A nanobody against a Vigna wall-associated receptor kinase domain protein

The target is a Vigna protein containing a wall-associated receptor kinase galacturonan-binding domain, and the sequence shown may be only one domain of it. All structures and effects described here are computed predictions, and real binding may differ.

Target: MRMWRERSLIVLVFLLHQIDGGDGCSPSSCGKITNISYPFRLKGDPKVCGRYELSCENNITVLSLFSGTFRVEAINYNNFTIRVADPGLQPTNCSLPRYFLSPTNFTDFDYALSPPNLGWYRDWPDDSDKFLYEYIKFLYEYIVFLNCSHGVRGNHKYVSAGGCVNWESKGYMYAFAGDLSAEDLEVGCEVKLVAPTSWWGLDTNNYSYAIIHKALLYGFQLSWIRLACHDRCSYYFDCHFHSSSLRLQCQNQGMT

Starting nanobody: EVQLVESGGGVVQPGGSLRLSCAASGFTFSTSLMYWYRQAAGIERELIAAIKPSGRTFYVDSVKGRFTISRDNSENTMYLQMNSLRAEDTGLYYCARQNGPGGVLVVGDSDYLSWGQGTLVTVSS

This is the structural model for those sequences.
Amino acid sequence: MRMWRERSLIVLVFLLHQIDGGDGCSPSSCGKITNISYPFRLKGDPKVCGRYELSCENNITVLSLFSGTFRVEAINYNNFTIRVADPGLQPTNCSLPRYFLSPTNFTDFDYALSPPNLGWYRDWPDDSDKFLYEYIKFLYEYIVFLNCSHGVRGNHKYVSAGGCVNWESKGYMYAFAGDLSAEDLEVGCEVKLVAPTSWWGLDTNNYSYAIIHKALLYGFQLSWIRLACHDRCSYYFDCHFHSSSLRLQCQNQGMT
Amino acid sequence: EVQLVESGGGVVQPGGSLRLSCAASGFTFSTSLMYWYRQAAGIERELIAAIKPSGRTFYVDSVKGRFTISRDNSENTMYLQMNSLRAEDTGLYYCARQNGPGGVLVVGDSDYLSWGQGTLVTVSS
Repeated sequence: MRMWRERSLIVLVFLLHQIDGGDGCSPSSCGKITNISYPFRLKGDPKVCGRYELSCENNITVLSLFSGTFRVEAINYNNFTIRVADPGLQPTNCSLPRYFLSPTNFTDFDYALSPPNLGWYRDWPDDSDKFLYEYIKFLYEYIVFLNCSHGVRGNHKYVSAGGCVNWESKGYMYAFAGDLSAEDLEVGCEVKLVAPTSWWGLDTNNYSYAIIHKALLYGFQLSWIRLACHDRCSYYFDCHFHSSSLRLQCQNQGMT
Repeated sequence: EVQLVESGGGVVQPGGSLRLSCAASGFTFSTSLMYWYRQAAGIERELIAAIKPSGRTFYVDSVKGRFTISRDNSENTMYLQMNSLRAEDTGLYYCARQNGPGGVLVVGDSDYLSWGQGTLVTVSS
């Protein structure tokens, strides 16, 4: 009994000594996502332990984004990225996204998670909303889901998703990968959903819903590099991420 | 081993045109995100254009409408058609390929990229 109590105390002491972040925080785990640590914390952890709150729901790590909750697929602390997927997407042959995300959802940059840009606190090359929108629009592939009153024929950009429709059977459902212009919108069609993917290797030679679905299952990446740069560098420094050495480097921007 | 070889640089008058080429080897070109960067004397390299495997393109505002990036996946070659050249377009032009995970566009961070040696473009009267 005494040896068992001493072993329990030793294990507890070692667990307490493994706390990262300098504020008494210990790493958390949820399902396949291990070592949840700063800048992330699980719901219920002290706010000081992480700027971004994750939840653990039925052994699945989820991230709350403005309009919904997304399944966390991976966290990479070496390159400051988190990859998430829409919860409506399943590894079955046929599933559809649940949440509407467009480039405008990602234009908030006050230390929020943002589309990956590699390590500059001042990385946006222009404060222009036009440049920011075009940049975000380029970073991901966007899949536009369309509900049409009639079948679309002779337009190869309209990929049938009708075999996967569980939420509406009144029309003809299509997926459109890429930039949907007003001229691309067929008469009698309306936009139902927009979903991003970080899988840019879509080759249009095999343009099918199976390929689009696989890309959506991969999900999309978000970055906390702006927060990491702010934590490392003062406001007056440019911040660069060096992928070969996995280092953030500050450069003075004329304050000396 | 990744190799990128730029060619087609030279001296031109303002308003002239040049076509740069980047021959690629040592990786699967047809699935790679490719970039053109330039470096003027005394400043860091800057992104000017990018092209996805799909052929979708991105340009910075200073070259939009004047420069055209393209690729030929069967020849493992990327191109930059430069029209209406200006003195401020003078610099060393680099072809680059993304080393990191898929779906990450790199802006201004050279360590995520494999680089060619560069080809010099001089626009002078």

Residues are numbered sequentially along each chain, not by an antibody scheme. In the starting design, binder Leu33 of CDR1 and Ala50, Lys52 and Phe58 of CDR2 gather around target Phe138. Binder Phe58 also meets target Phe131 and Tyr135, while binder Leu33, Lys52 and Pro53 lie against target Trp200. Binder Lys52 and Arg56 hydrogen-bond to the target backbone and form salt bridges with its Glu141. In CDR3, Leu105 rests on target Leu139, and Asp109, Asp111 and Tyr112 engage the target stretch from Phe241 to Ser243. Each mutant is made from, and compared with, the best design so far, called the working design.

1. L105V/V107L gives about the same predicted affinity as the starting design. Shortening binder residue 105 costs its contact with target Leu139, while the new Leu107 reaches target Tyr135 and makes a backbone hydrogen bond to target Asn117. The pose shifts, apparently trading one hydrophobic contact for another, and the starting design is kept.

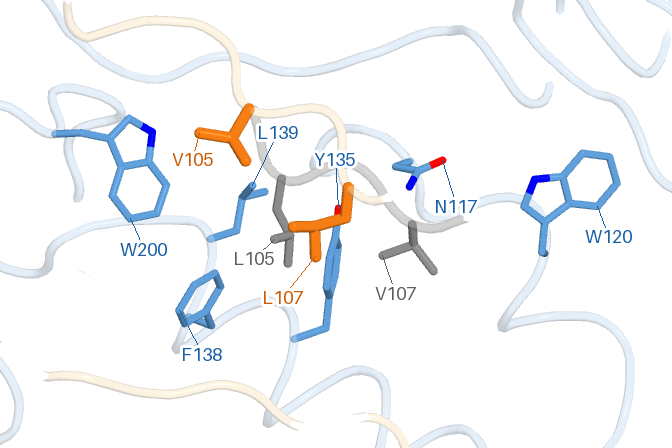
L105V/V107L, with old side chains in gray, new ones in orange, and target residues including Asn117, Tyr135 and Leu139 in blue. Here and below, any dashes link polar atoms that lie close in one sampled model; the discussion ignores those that don't recur across predictions.

2. The L33Y/I51L mutant is predicted to bind less strongly than the working design. Binder Leu33 ordinarily lies against target Phe138 and Trp200, whereas binder Ile51 only grazes the former. The mutant cannot be placed reliably on the target, so there are no new contacts to interpret and neither mutation can be singled out.

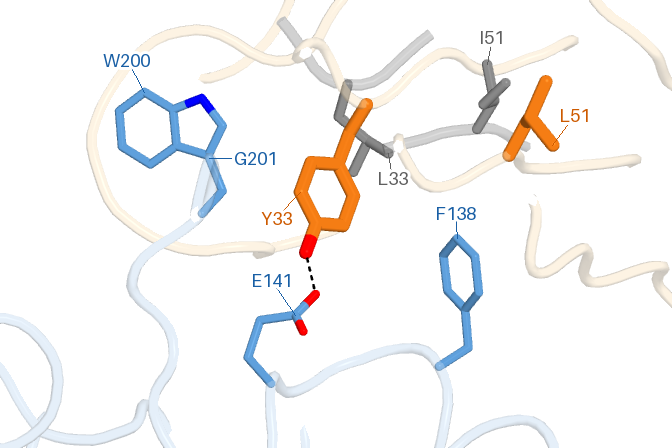
L33Y/I51L beside target Phe138, Glu141 and Trp200.

3. With K52Q, modelled engagement of the target is essentially unchanged. Glutamine still lies along target Phe138 and Trp200, but gives up the salt bridge to target Glu141 and the hydrogen bond to the backbone of target Tyr140. New contacts in the shifted pose, including a hydrogen bond from binder Gln98 to target Asn117, may compensate. Lysine is retained.

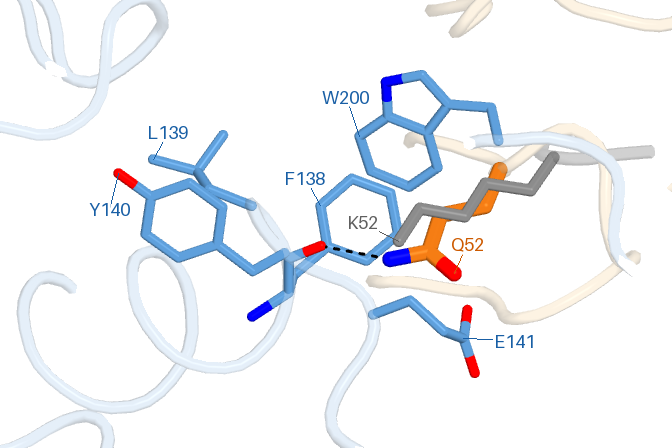
K52Q with target Phe138, Tyr140, Glu141 and Trp200.

4. V107S likely makes the nanobody a tighter binder. The valine only skims target Trp120 and the serine has no lasting partner, so direct contacts do not explain the gain. The pose changes, bringing binder Gln98 and Pro101 against target Asn117 and Asn79, respectively, and taking binder Leu105 off target Leu139. A small polar residue may let CDR3 settle differently. This mutant becomes the working design.

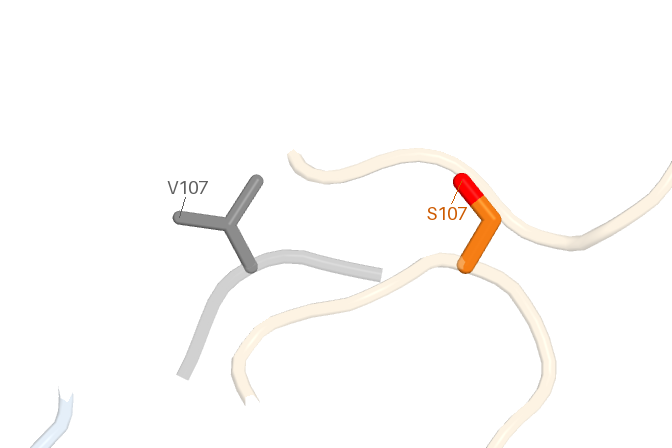
V107S, with the old binder laid onto the new pose and no target residue near enough to draw.

5. G102H/V106L registers as probably neutral for predicted affinity. Binder residue 102 stays at the fringe of the interface, and residue 106 exchanges target Trp120 for another hydrophobic partner, Ile225. Binder Gln98 loses its packing against target Asn117. Neither mutation is kept.

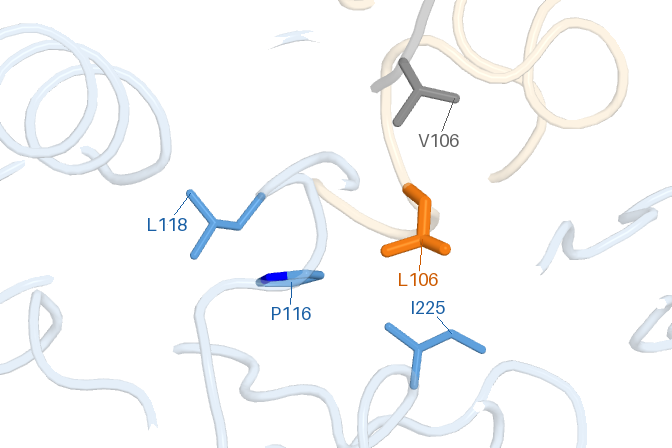
V106L near target Pro116, Leu118 and Ile225, with the old binder overlaid on the new pose.

6. Given S54N/D109L, the nanobody is expected to bind the target better. Binder Ser54 only brushes target Glu141, but the longer asparagine forms a hydrogen bond with it, as suits an amide facing a carboxylate. Binder residue 109 goes from marginal contact with target His240 to no stable contact, and binder Lys52 gains packing against target Leu139. The new hydrogen bond is the likelier cause, although this pair does not separate the two mutations. Both enter the working design.

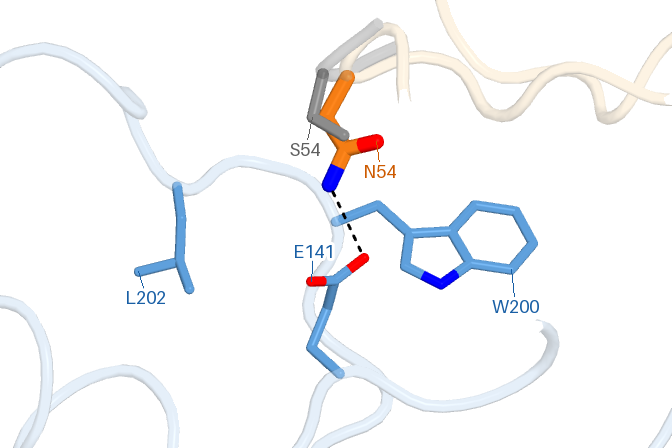
S54N with target Glu141, Trp200 and Leu202.

7. S107V/Y112R brings a loss of predicted affinity. Binder Tyr112 lies against the rings of target His240 and Phe241, whereas arginine finds no steady partner. The restored Val107 scarcely reaches target Asn117, and the shifted pose costs binder Lys52 and Gln98 hydrogen bonds. Both losing the aromatic ring and undoing the earlier gain at position 107 could contribute.

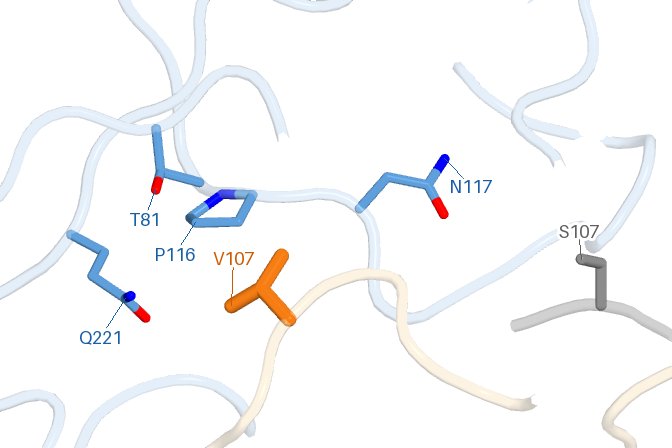
S107V near target Thr81, Pro116, Asn117 and Gln221, with the old binder superposed on the new pose.

8. The N54D/N99D mutant is computed to bind far less strongly than the working design. Binder residue 54 now hydrogen-bonds to target Thr204 instead of Glu141, plausibly because the two carboxylates repel. Binder residue 99 leaves target Ser243, and as the pose moves, binder Pro53 and Arg56 lose packing against target Trp200 and Glu141. The disturbance around CDR2 points toward N54D, but either mutation could be responsible.

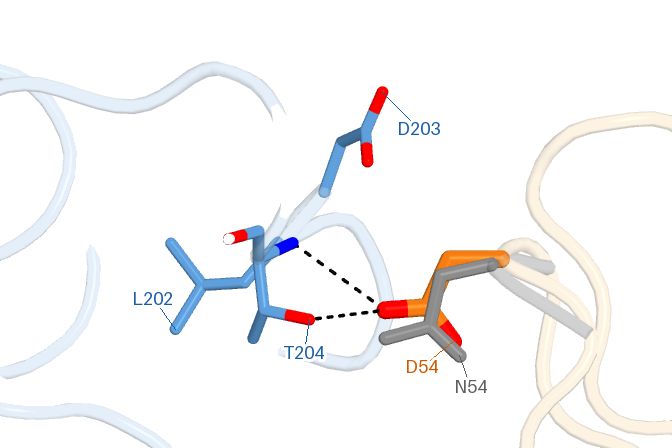
N54D near target Leu202, Asp203 and Thr204, with the old binder laid onto the new pose.

9. With N99D/V106F, predicted engagement holds about steady. The pose shifts, and binder Asp99 keeps only a faint contact with target Ser243, while binder Phe106 adds target Pro125 and Phe131 to the valine's contact with Trp124. Tolerance of N99D here strengthens the suspicion against N54D, unless the larger ring is masking a cost. The working design stays as it is.

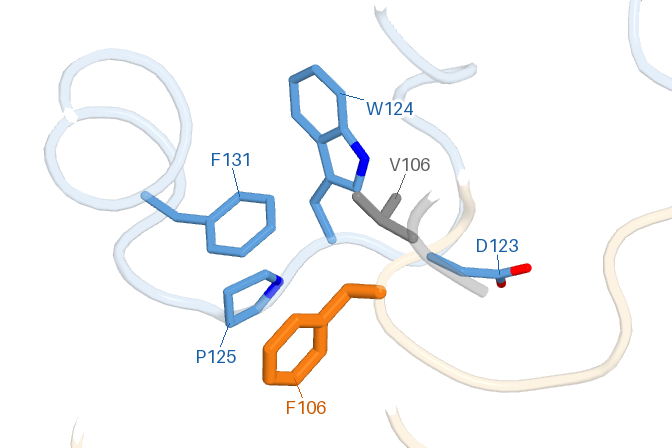
V106F with target Asp123, Trp124, Pro125 and Phe131.

10. F58W/Q98H is predicted to make a much looser binder. Binder Phe58 fits against target Phe131, Glu134, Tyr135 and Phe138; tryptophan keeps the aromatic partners but loses the glutamate, and the pose shifts. Histidine at binder position 98 loses both the hydrogen bond and the packing that glutamine makes with target Asn117. An oversized ring, a missing amide or both may account for the loss.

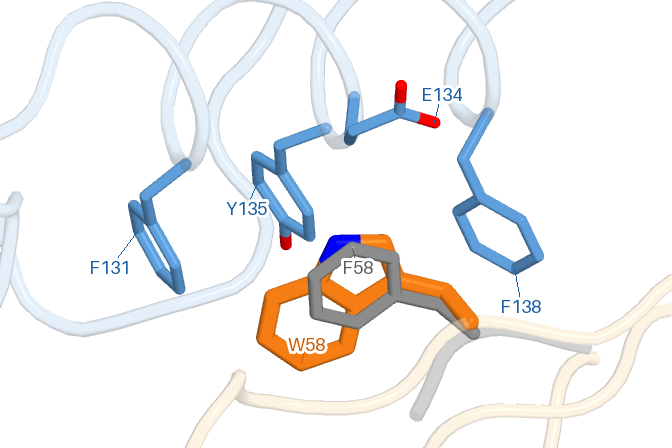
F58W against target Phe131, Glu134, Tyr135 and Phe138.

11. G103A/S107A registers as a loss in predicted affinity. Neither binder position makes substantial contact before or after, with the alanines merely brushing target Asn117 and Arg122. The pose moves and binder Val104 gains target Ile225, so the contacts offer no clear explanation. Glycine and serine may support a loop shape that alanine favors less.

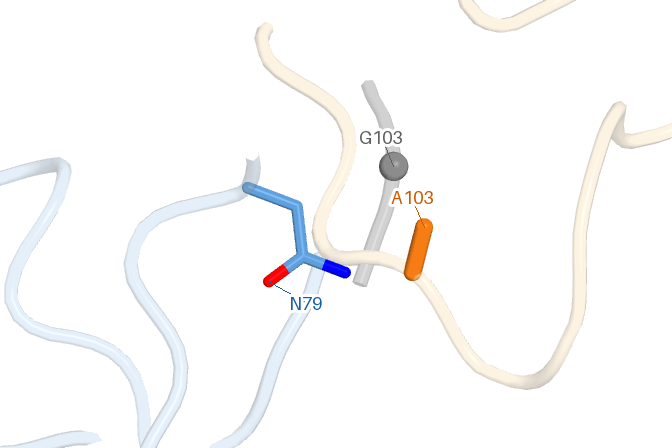
G103A near target Asn79, with the old binder overlaid on the new pose.

12. If the nanobody carries F58A/P101L, it is expected to bind far worse. Of the patch that binder Phe58 covers, alanine reaches only target Phe138. Leucine at binder position 101 loses the proline's contacts with target Asn79 and Phe241. The altered pose also breaks the hydrogen bond from binder Gln98 to target Asn117 and puts binder Asp61 near the like charge of target Asp126. A new salt bridge from binder Arg56 to target Asp179 seems too little to offset these changes.

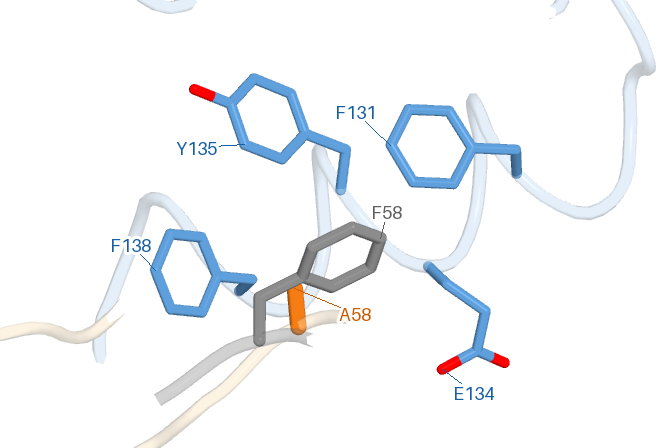
F58A with target Phe131, Glu134, Tyr135 and Phe138.

13. L105R/V106G yields a gain in predicted affinity. Binder residue 105 remains peripheral, moving from near target Asn117 and Gly119 to the edge of target Phe237, and glycine gives up the valine's contact with target Trp124. The pose adjusts so that binder Arg56 lies against target Thr204. Local contacts do not explain the gain, which may come from a more flexible, less hydrophobic loop. Both mutations are carried forward.

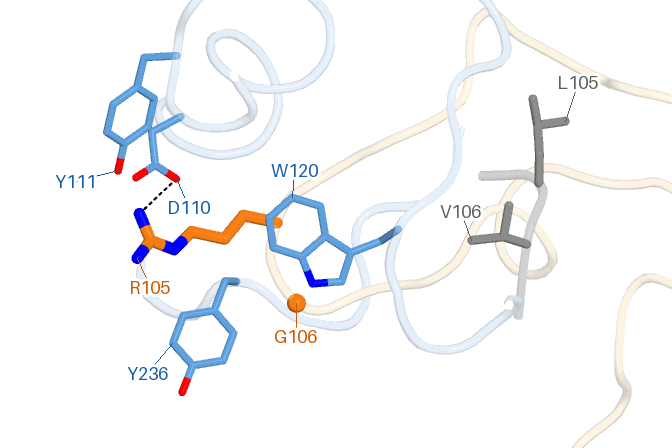
L105R/V106G near target Asp110, Tyr111, Trp120 and Tyr236, with the old binder superposed on the new pose.

14. The F58L/Q98L mutant is modelled as binding less strongly than the working design. Binder Leu58 reaches the same target residues as phenylalanine, though it lacks a flat ring to set against the aromatic ones. Binder Leu98 almost loses touch with target Asn117, and binder Lys52 comes off target Leu139. Either mutation may give the poorer fit.

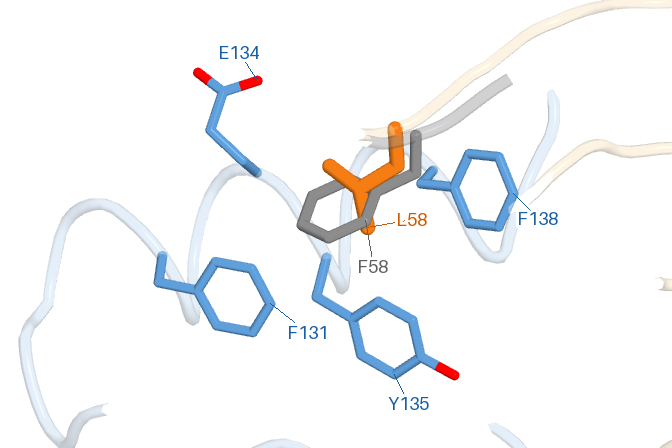
F58L beside target Phe131, Glu134, Tyr135 and Phe138.

15. With A50I/F58M, computed engagement of the target weakens. Methionine retains the partners of binder Phe58, and binder Ile50 adds target Tyr135 to the alanine's contact with Phe138. Elsewhere, binder Gly106 gains a backbone hydrogen bond to target Arg122, while binder Asp111 approaches target Asp238. The added contacts bring no net benefit, perhaps because of crowding, the missing ring or repulsion between the aspartates.

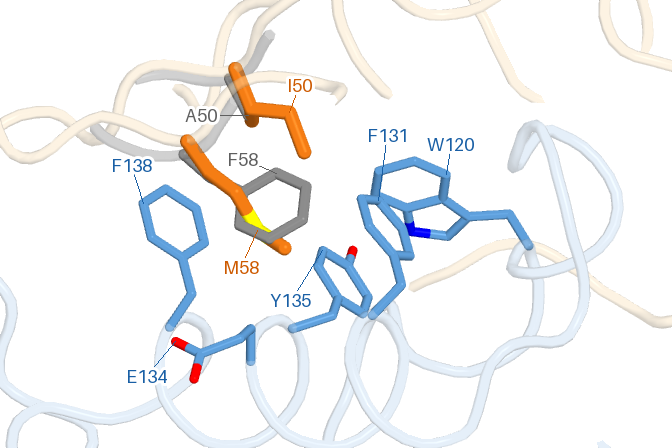
A50I/F58M with target Trp120, Phe131, Glu134, Tyr135 and Phe138.

16. L109D is predicted to leave binding neither tighter nor looser. The leucine only grazes target Trp120 and Asp123, and the restored aspartate holds no steady contact. This lone reversion suggests that S54N supplies the gain in mutant 6, although CDR3 has changed since then. The working design keeps the leucine.

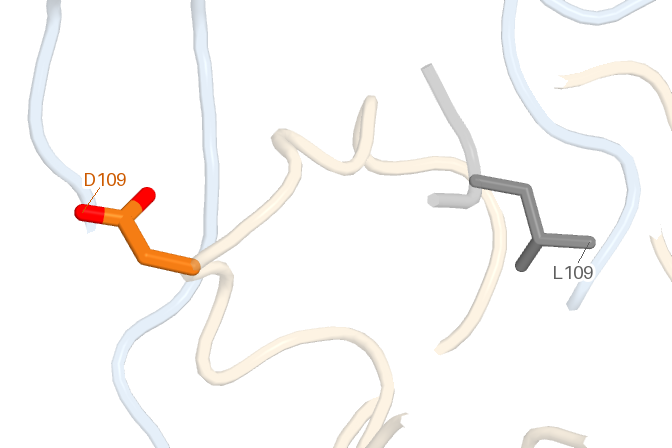
L109D, with the old binder overlaid on the new pose and no target residue close enough to show.

17. L33Y registers as a large loss in predicted affinity. Binder Leu33 sits among target Asn117, Phe138 and Trp200. Tyrosine keeps only Phe138 of these, although it adds a hydrogen bond to the backbone of target Leu139. Binder Lys52 and Arg56 also lose their packing against target Trp200 and Thr204. The long, rigid side chain appears to disrupt this cluster, which may also explain mutant 2.

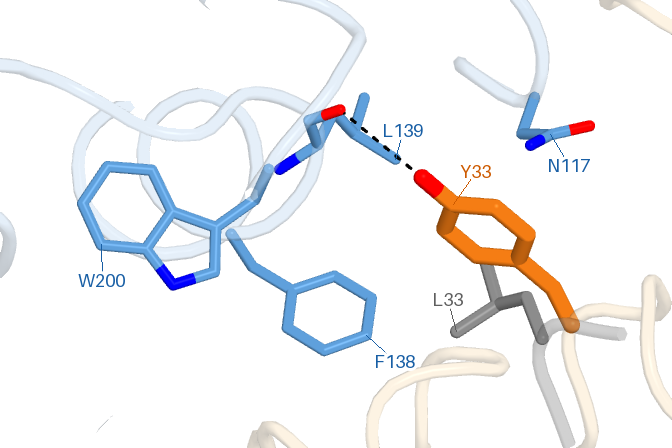
L33Y with target Asn117, Phe138, Leu139 and Trp200.

The best design overall is mutant 13, which carries S54N/L105R/V106G/V107S/D109L relative to the start. It is predicted to bind far better than the starting design, and its interface is modelled with confidence.

Final nanobody: EVQLVESGGGVVQPGGSLRLSCAASGFTFSTSLMYWYRQAAGIERELIAAIKPNGRTFYVDSVKGRFTISRDNSENTMYLQMNSLRAEDTGLYYCARQNGPGGVRGSGLSDYLSWGQGTLVTVSS

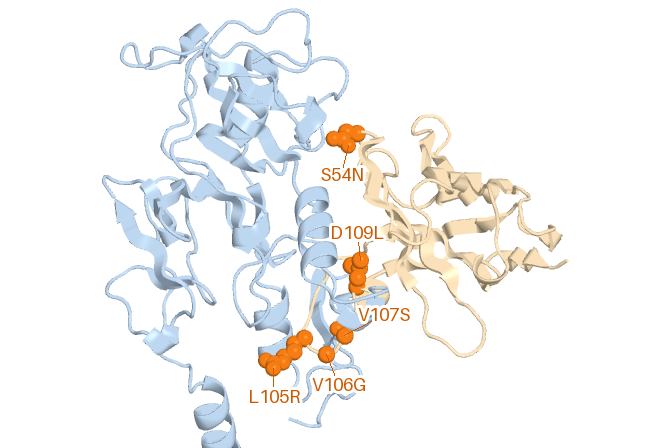
The final complex, with the target in pale blue, the binder in pale orange and side chains that differ from the start as orange spheres.

The predictions favor a binder that covers target Phe138 and Trp200 with closely fitting side chains: leucine at binder position 33, supported by Ala50, Lys52 and Pro53. Phenylalanine at binder position 58 suits the adjoining patch of target Phe131, Glu134 and Tyr135. Every mutant replacing it fares worse, though each also carries a second mutation. Around target Glu141, the favored binder groups are hydrogen-bond donors and positive charges, namely Asn54, Arg56 and Lys52, with glutamine tolerated at 52.

In CDR3, the favored design sets Gln98 and Pro101 against target Asn117, and Tyr112 against target Phe241. Between them, the predictions prefer arginine, glycine and serine at binder positions 105 to 107 over the original hydrophobic run, even though these residues make little contact, and position 109 accepts leucine or aspartate. They argue against tyrosine at 33 and, less directly, against an acid at 54 or the replacement of binder Gln98, Pro101 and Tyr112. Larger hydrophobic residues at 106 or 107 bring no predicted gain in the combinations tried.